The target is acylphosphatase from Sphingomonas.

Target sequence: MAAHRIIVTGKVQGVGYRNWTVTRARVLGITGYVRNSGKSVEVVVSGDDAEVEKMIQLLHEGPALARVDNVEIHAANDARLKGFTKRLGA

Starting nanobody, numbered sequentially along the chain: EVQLVESGGGLVQAGGSLRLFCAASGFIFRFYPMAWLRQAPGKRREWVALIYLLGDTKYAKSVKDRFTISRDNAKNTVSLQMNSLKPEDTAIYFCAKLANSSPGSVSSWGQGTQVTVSS

Folding the sequences together gives this model.
């Protein structure tokens, strides 16, 4: 099961992005995590292709208070993840 | 490296049709919104059509109901069907990858393909 690492830049910290991400991922049955990473938000997702595509489209939009400037998506092949959690930033 | 290669442009009479194609590589195609832009002589480049990950679309008012954008995630291609062409549709047409869901968020585009509509 392939995982994807997603880096979201813009006005994305302090705007509810991480909590919004957790809520959306859990509804979709997505496993992984979200955390602050420098000035960005890092999201790692794994799940069925259809649900992952829905999740990534949501991440391009973001919650109402966010301004998403860029979404970069990379393969992350080796993650075995349970649930979807908010993690401490780096 | 992101590569976007457009094809299918040419000379066509007003009222005619053309179909443009874009071959994409160097990124995970199915995870990005894609667009067609155009630039007419002496004008700024403008967005024409957008297609999102799940297939929903948006069109500029000037082309709505005449142009149809589509994507094939298995082949990593974006297409633009252009019907009822007018001389004012004459432009270089560019395939673009978007950075976010906004029409103005182009992160990469190709070299373009010329479409010329004669009266």
């Amino acid at each position: 099961m392939a995982a994807h690492r997603i880096i979201v830049t813009g006005k994305v910290q302090g705007v509810g992005y991480r909590n919004w991400t957790v809520t959306r991922a859990r509804v979709l049955g997505i496993t992984g995590y979200v955390r602050n990473s420098g000035k960005s938000v890092e999201v790692v997702v794994s799940g069925d292709d259809a649900e992952v595509e829905k999740m990534i489209q949501l991440l391009h939009e973001g919650p109402a208070l966010a301004r998403v400037d860029n979404v970069e998506i990379h393969a992350a092949n080796d993650a075995r993840l349970k649930g979807f959690t908010k993690r401490l930033g780096a | 490296e992101v590569q976007l290669v457009e094809s299918g442009g040419g000379l066509v009479q007003a009222g005619g049709s053309l179909r443009l194609f874009c071959a994409a590589s160097g990124f995970i195609f199915r995870f990005y919104p894609m667009a067609w832009l155009r630039q007419a002589p002496g004008k700024r480049r403008e967005w024409v059509a957008l297609i999102y990950l799940l297939g929903d679309t948006k069109y500029a008012k000037s082309v709505k109901d005449r142009f149809t954008i589509s994507r094939d995630n298995a082949k990593n291609t974006v297409s633009l069907q252009m019907n009822s062409l007018k001389p004012e549709d004459t432009a270089i047409y560019f395939c673009a990858k978007l950075a976010n869901s906004s029409p103005g968020s182009v992160s990469s585009w190709g070299q373009g393909t010329q479409v010329t509509v004669s009266s």

Every structure and binding effect here is a computed prediction, not a measurement.

Problem: The binder's Ala99, in CDR3, rests against target Asn70 and pairs backbones with Val71, while its Ser107 has no steady contact. What do A99G and S107Q do?

Solution: They are expected to hurt and are dropped. Gly99 keeps the pairing and hydrogen-bonds to target His60, and Gln107 bonds to Asn70. However, alanine's packing disappears, as does the salt bridge from binder Arg30 to target Asp49, and these losses may outweigh the gains.

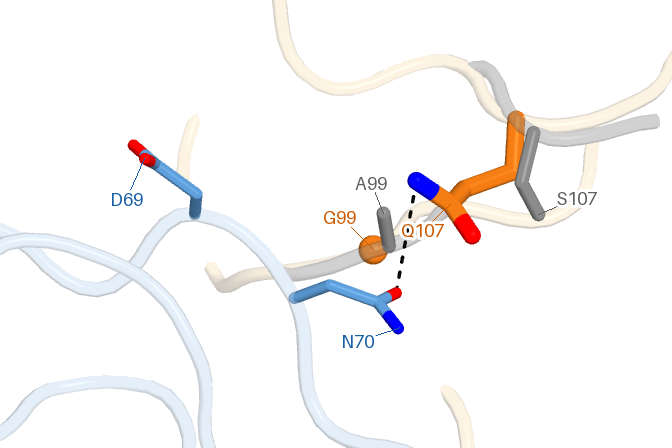
A99G and S107Q near target Asp69 and Asn70, with old side chains gray, new ones orange and target residues blue. Throughout, dashed lines are the polar contacts of just the one model drawn; only those that persist from model to model count as bonds in the text.

Problem: Binder Tyr32, in CDR1, lies against target Ile73 and hydrogen-bonds to its backbone. Binder Ser101 grazes His60 and Glu61. How do Y32V and S101M fare?

Solution: The pair is predicted to be harmful. Met101 settles against target Gln57, His60 and Glu61, but Val32 has no steady contact and binder Phe31 loses its backbone bond to His60. The added packing apparently cannot compensate.

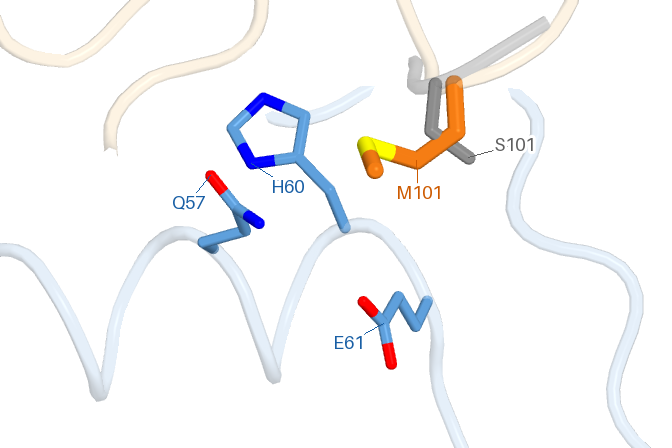
S101M beside target Gln57, His60 and Glu61.

Problem: Binder Phe31 nestles between a target helix and the neighboring strands, among His4, Val52, Glu53, Ile56 and Ile73. What happens with F31W?

Solution: It is expected to hurt badly. The binder can no longer be placed reliably, which suggests that tryptophan's larger ring suits this pocket poorly.

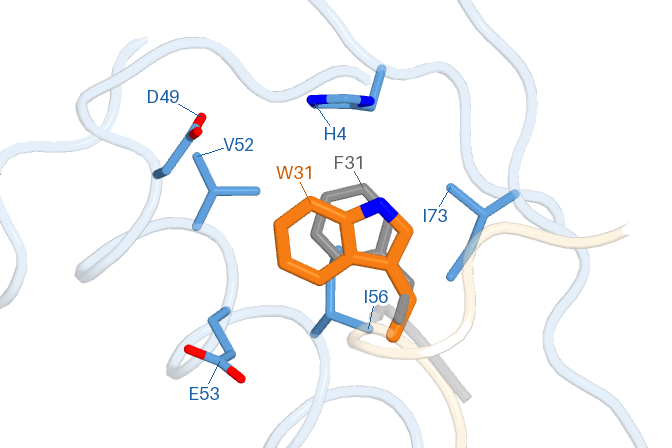
F31W among target His4, Asp49, Val52, Glu53, Ile56 and Ile73.

Problem: Binder Asn100 touches target Val68 and Asp69 and hydrogen-bonds to their backbones, while binder Lys58 has no steady partner. What about K58E with N100T?

Solution: This trial is predicted to be harmful. Thr100 keeps the packing without the hydrogen bonds, and Glu58 stays unengaged. The lost bonds are a plausible cause, though the charge reversal could contribute.

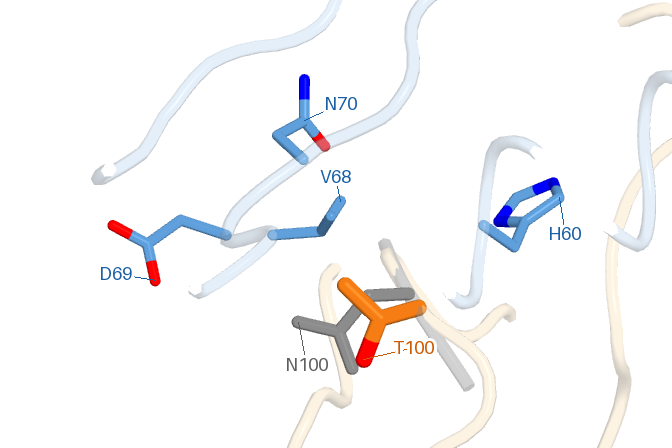
N100T near target His60, Val68, Asp69 and Asn70.

Problem: F31K replaces the binder's ring in the pocket, and S101H replaces the serine that brushes target His60 and Glu61. What follows?

Solution: Together they are expected to hurt severely. No dependable pose emerges. Putting a charged lysine among valine and isoleucine side chains is probably costly, although histidine's share is unknown.

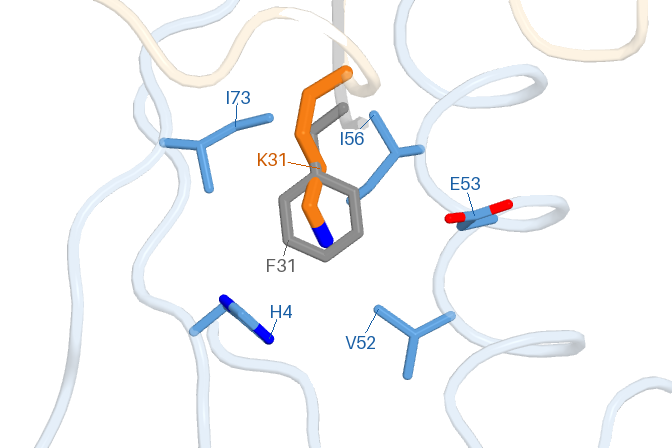
F31K among target His4, Val52, Glu53, Ile56 and Ile73.

Problem: Binder Leu54, in CDR2, lies along the target helix at Glu53, Lys54 and Gln57, and binder Asn100 holds the backbone of Val68 and Asp69. What do L54T and N100D bring?

Solution: They are predicted to be very harmful, leaving the binder's placement uncertain. Threonine offers less nonpolar surface than leucine. Aspartate lacks asparagine's side-chain hydrogen-bond donor and may repel target Asp69.

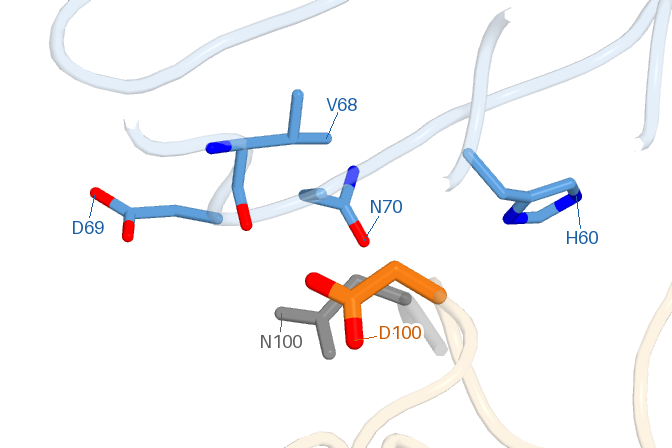
N100D laid onto the earlier design's pose, near target His60, Val68, Asp69 and Asn70.

Problem: Binder Asp56 only skims target Gln57. How does D56Q fare alongside N100Y, which replaces the asparagine bonded to target Val68 and Asp69?

Solution: The edits are expected to hurt, so the starting sequence remains the working design. Gln56 still skims Gln57, and Tyr100 touches Val68 and Asp69 without bonding. As with threonine, packing alone seems a poor substitute for hydrogen bonds.

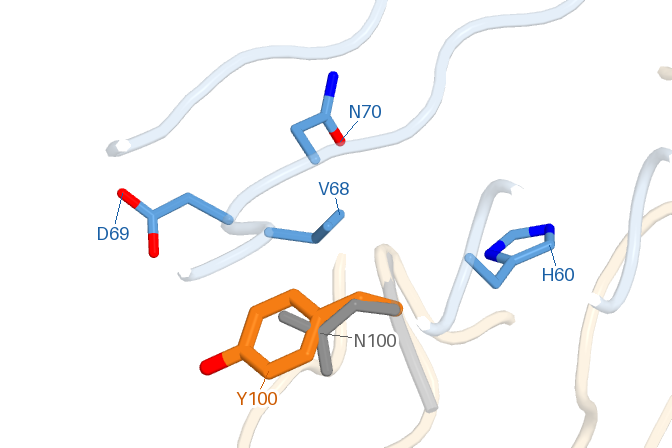
N100Y near target His60, Val68, Asp69 and Asn70.

Problem: Binder Pro33 leans on target His60, and binder Asn100 bonds to the strand at Val68 and Asp69. What do P33Y and N100S do?

Solution: They are predicted to be helpful, and both enter the working design. Tyr33 contacts target Gln57 and His60 and hydrogen-bonds to Glu61, while binder Tyr52 now meets Gln57. Ser100 retains the bond to Val68. Broader helix contact with the strand still held may explain the gain, but neither edit is tested alone.

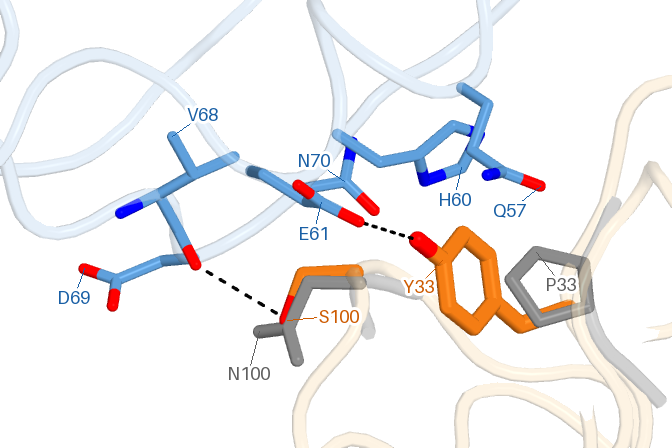
P33Y and N100S with target Gln57, His60, Glu61, Val68, Asp69 and Asn70.

Problem: In this new background, binder Phe31 still fills its pocket and binder Ala99 sits by target Asn70 and Val71. What comes of F31W with A99G?

Solution: The combination is expected to hurt greatly. It yields no trustworthy pose, echoing F31W alone, so tryptophan is the likelier cause.

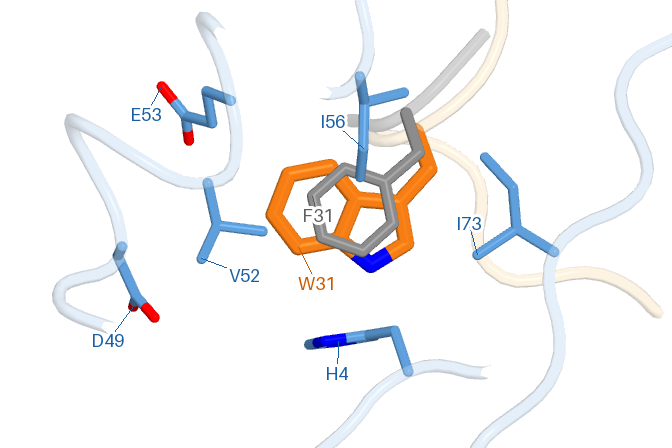
F31W with target His4, Asp49, Val52, Glu53, Ile56 and Ile73.

Problem: What if F31W, at the same pocket, comes with S107Q, at a binder serine with no lasting target contact?

Solution: This is predicted to be very harmful too. The pose is again unresolved, and glutamine evidently does not offset the presumed cost of the larger ring.

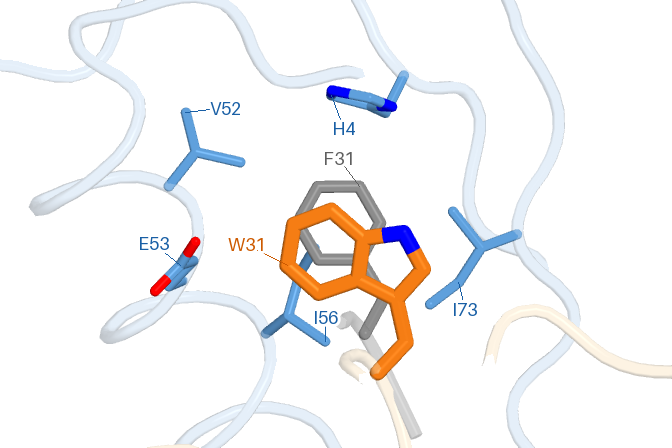
F31W surrounded by target His4, Val52, Glu53, Ile56 and Ile73.

Problem: Neither Gly104 nor Ser107 in the binder's CDR3 touches the target consistently. What is the effect of G104N and S107Q?

Solution: They are expected to hurt. Gln107 hydrogen-bonds to target Asn70 and Asn104 finds no partner, while binder Ser100 loses its hold on Val68 and Asp69. The edits may reshape the loop, disturbing contacts several residues away.

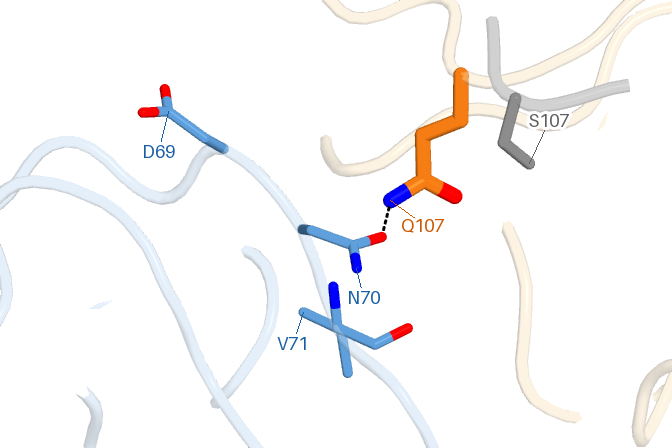
S107Q beside target Asp69, Asn70 and Val71.

Problem: Binder Tyr52 rests on target Gln57, and binder Phe31 occupies the pocket while its backbone bonds to His60. How do F31W and Y52K fare?

Solution: The pair is predicted to be strongly harmful. Lys52 keeps the Gln57 contact and forms a salt bridge with target Glu61. Trp31 does sit in the pocket here, but without the His60 bond, perhaps because its bulk displaces the backbone.

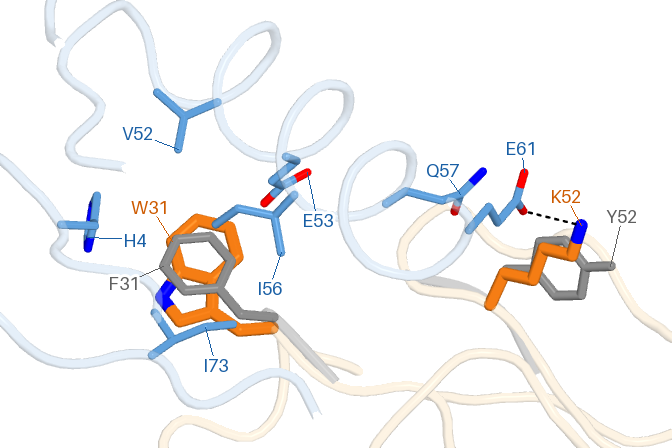
F31W and Y52K with target His4, Val52, Glu53, Ile56, Gln57, Glu61 and Ile73.

Problem: Binder Tyr33 presses on target Gln57 and His60 and hydrogen-bonds to Glu61. What does Y33N do?

Solution: It is expected to help and joins the working design. Yet Asn33 only brushes Gln57 and His60. Binder Leu53 gains contact with target Glu53 but loses its backbone bond to Gln57, and binder Ser100 lets go of Asp69. These contacts do not explain the improvement.

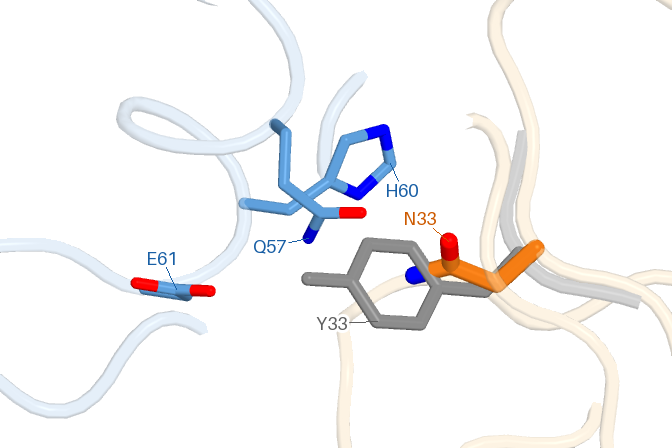
Y33N beside target Gln57, His60 and Glu61.

Problem: Binder Tyr52 now scarcely reaches target Gln57, while binder Ala99 touches Asn70 and pairs backbones with Val71. What happens with Y52K and A99G?

Solution: They are predicted to be helpful, and both are kept. Lys52 lies against target Gln57 and forms a salt bridge with Glu61. Gly99 preserves the Val71 pairing, and binder Lys97 gains a salt bridge to target Glu72. Better charge matching is the likely reason. Both edits appeared earlier in rejected pairs, where their partners or the background may have masked a benefit.

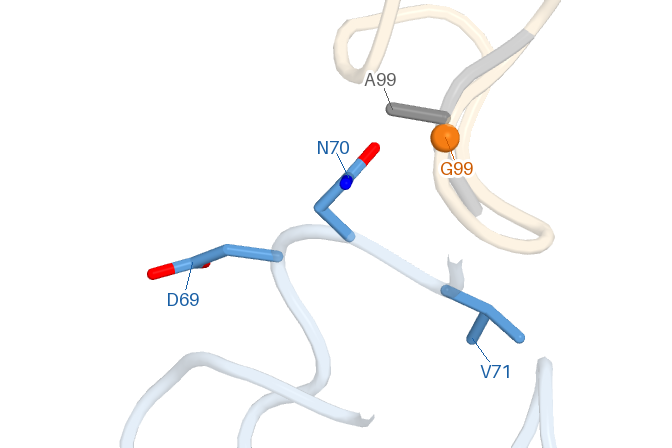
A99G beside target Asp69, Asn70 and Val71.

Problem: Binder Ile28 contacts target His74, near the pocket that holds binder Phe31. What about I28Q with F31N?

Solution: These edits are expected to hurt substantially. Gln28 makes only glancing contacts. Asn31 keeps the backbone bond to target His60 but packs against Ile56 alone, and binder Leu54 leaves Glu53. New backbone bonds from binder Gly99 and Ser101 to His60 seemingly cannot replace the lost hydrophobic packing.

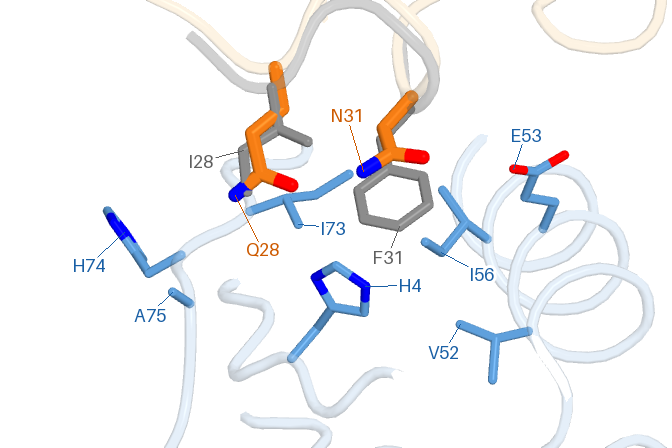
I28Q and F31N with target His4, Val52, Glu53, Ile56, Ile73, His74 and Ala75.

Problem: Binder Gly99 meets the target through its backbone pairing with Val71. How does G99N fare?

Solution: The edit is predicted to be harmful. Asn99 keeps the pairing and adds contact with target Asn70, and binder Leu53 regains its bond to Gln57. However, the bridge from binder Lys97 to target Glu72 breaks. It was also absent with alanine, so glycine may make room for it in this background.

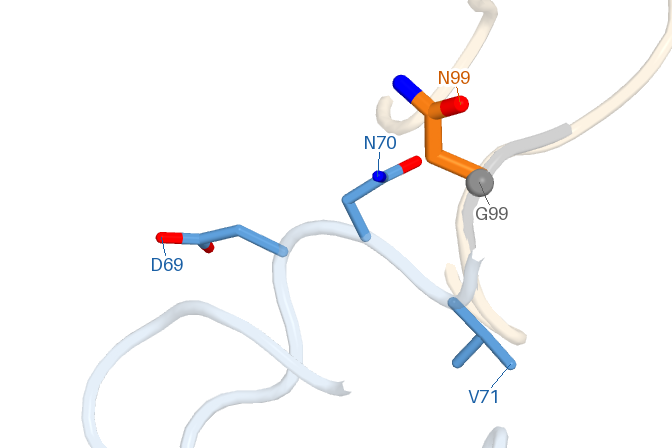
G99N beside target Asp69, Asn70 and Val71.

Problem: Binder Arg30 forms a salt bridge with target Glu53, and binder Lys52 does the same with Glu61. What do R30Y and K52H do?

Solution: They are expected to hurt sharply and are discarded. Tyr30 merely rests on Glu53, and His52 hydrogen-bonds to target Gln57. Binder Ser101 picks up a bond to Glu61, while binder Leu54 loses its own to Gln57. Removing positive charges that face an acidic helix probably explains the drop, though the edits cannot be weighed separately.

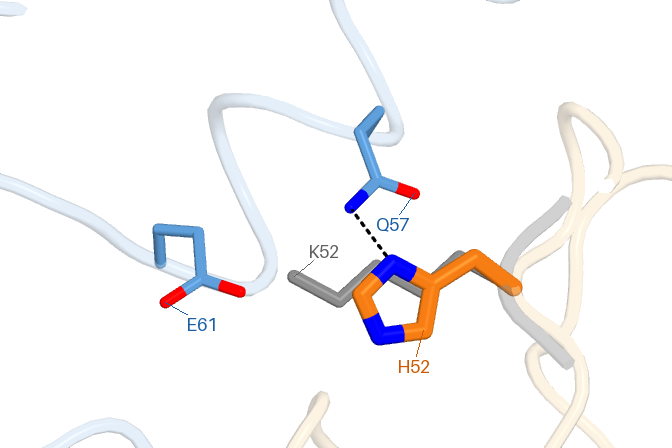
K52H beside target Gln57 and Glu61.

The best design carries P33N, Y52K, A99G and N100S relative to the start, and its predicted binding is far better, with a confidently modelled interface.

Final sequence: EVQLVESGGGLVQAGGSLRLFCAASGFIFRFYNMAWLRQAPGKRREWVALIKLLGDTKYAKSVKDRFTISRDNAKNTVSLQMNSLKPEDTAIYFCAKLGSSSPGSVSSWGQGTQVTVSS

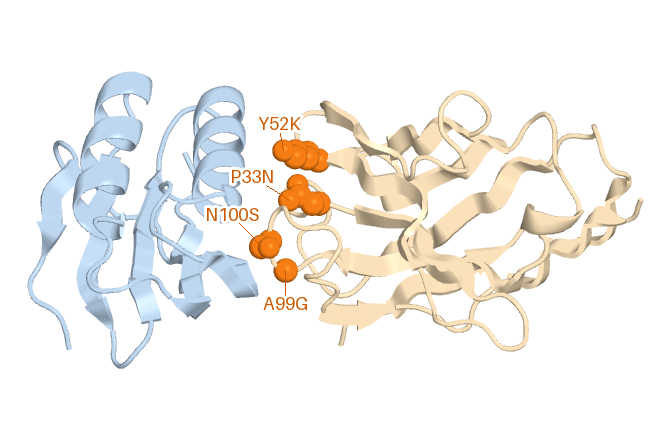
The final complex, with the target pale blue, the binder pale orange and side chains that differ from the start as orange spheres.

For this target, the predictions favor phenylalanine at binder position 31, in the pocket lined by target His4, Val52, Glu53, Ile56 and Ile73. Along the target helix, they favor the nonpolar surface of binder Leu53 and Leu54, flanked by positive charges: Arg30 facing target Glu53 and Lys52 facing target Glu61. At binder position 33, asparagine is preferred to tyrosine despite touching less.

Along the target strand, the predictions favor binder Tyr32 against Ile73 and binder Lys97 opposite Glu72. They also favor glycine at binder position 99, pairing backbones with Val71, and a small hydrogen-bond donor such as serine at position 100, reaching Val68.

The edits to avoid are those that put a larger, polar or charged residue at position 31, remove the salt bridges, or cost position 100 its bond to the target backbone. Extra contacts elsewhere are not predicted to repay those losses.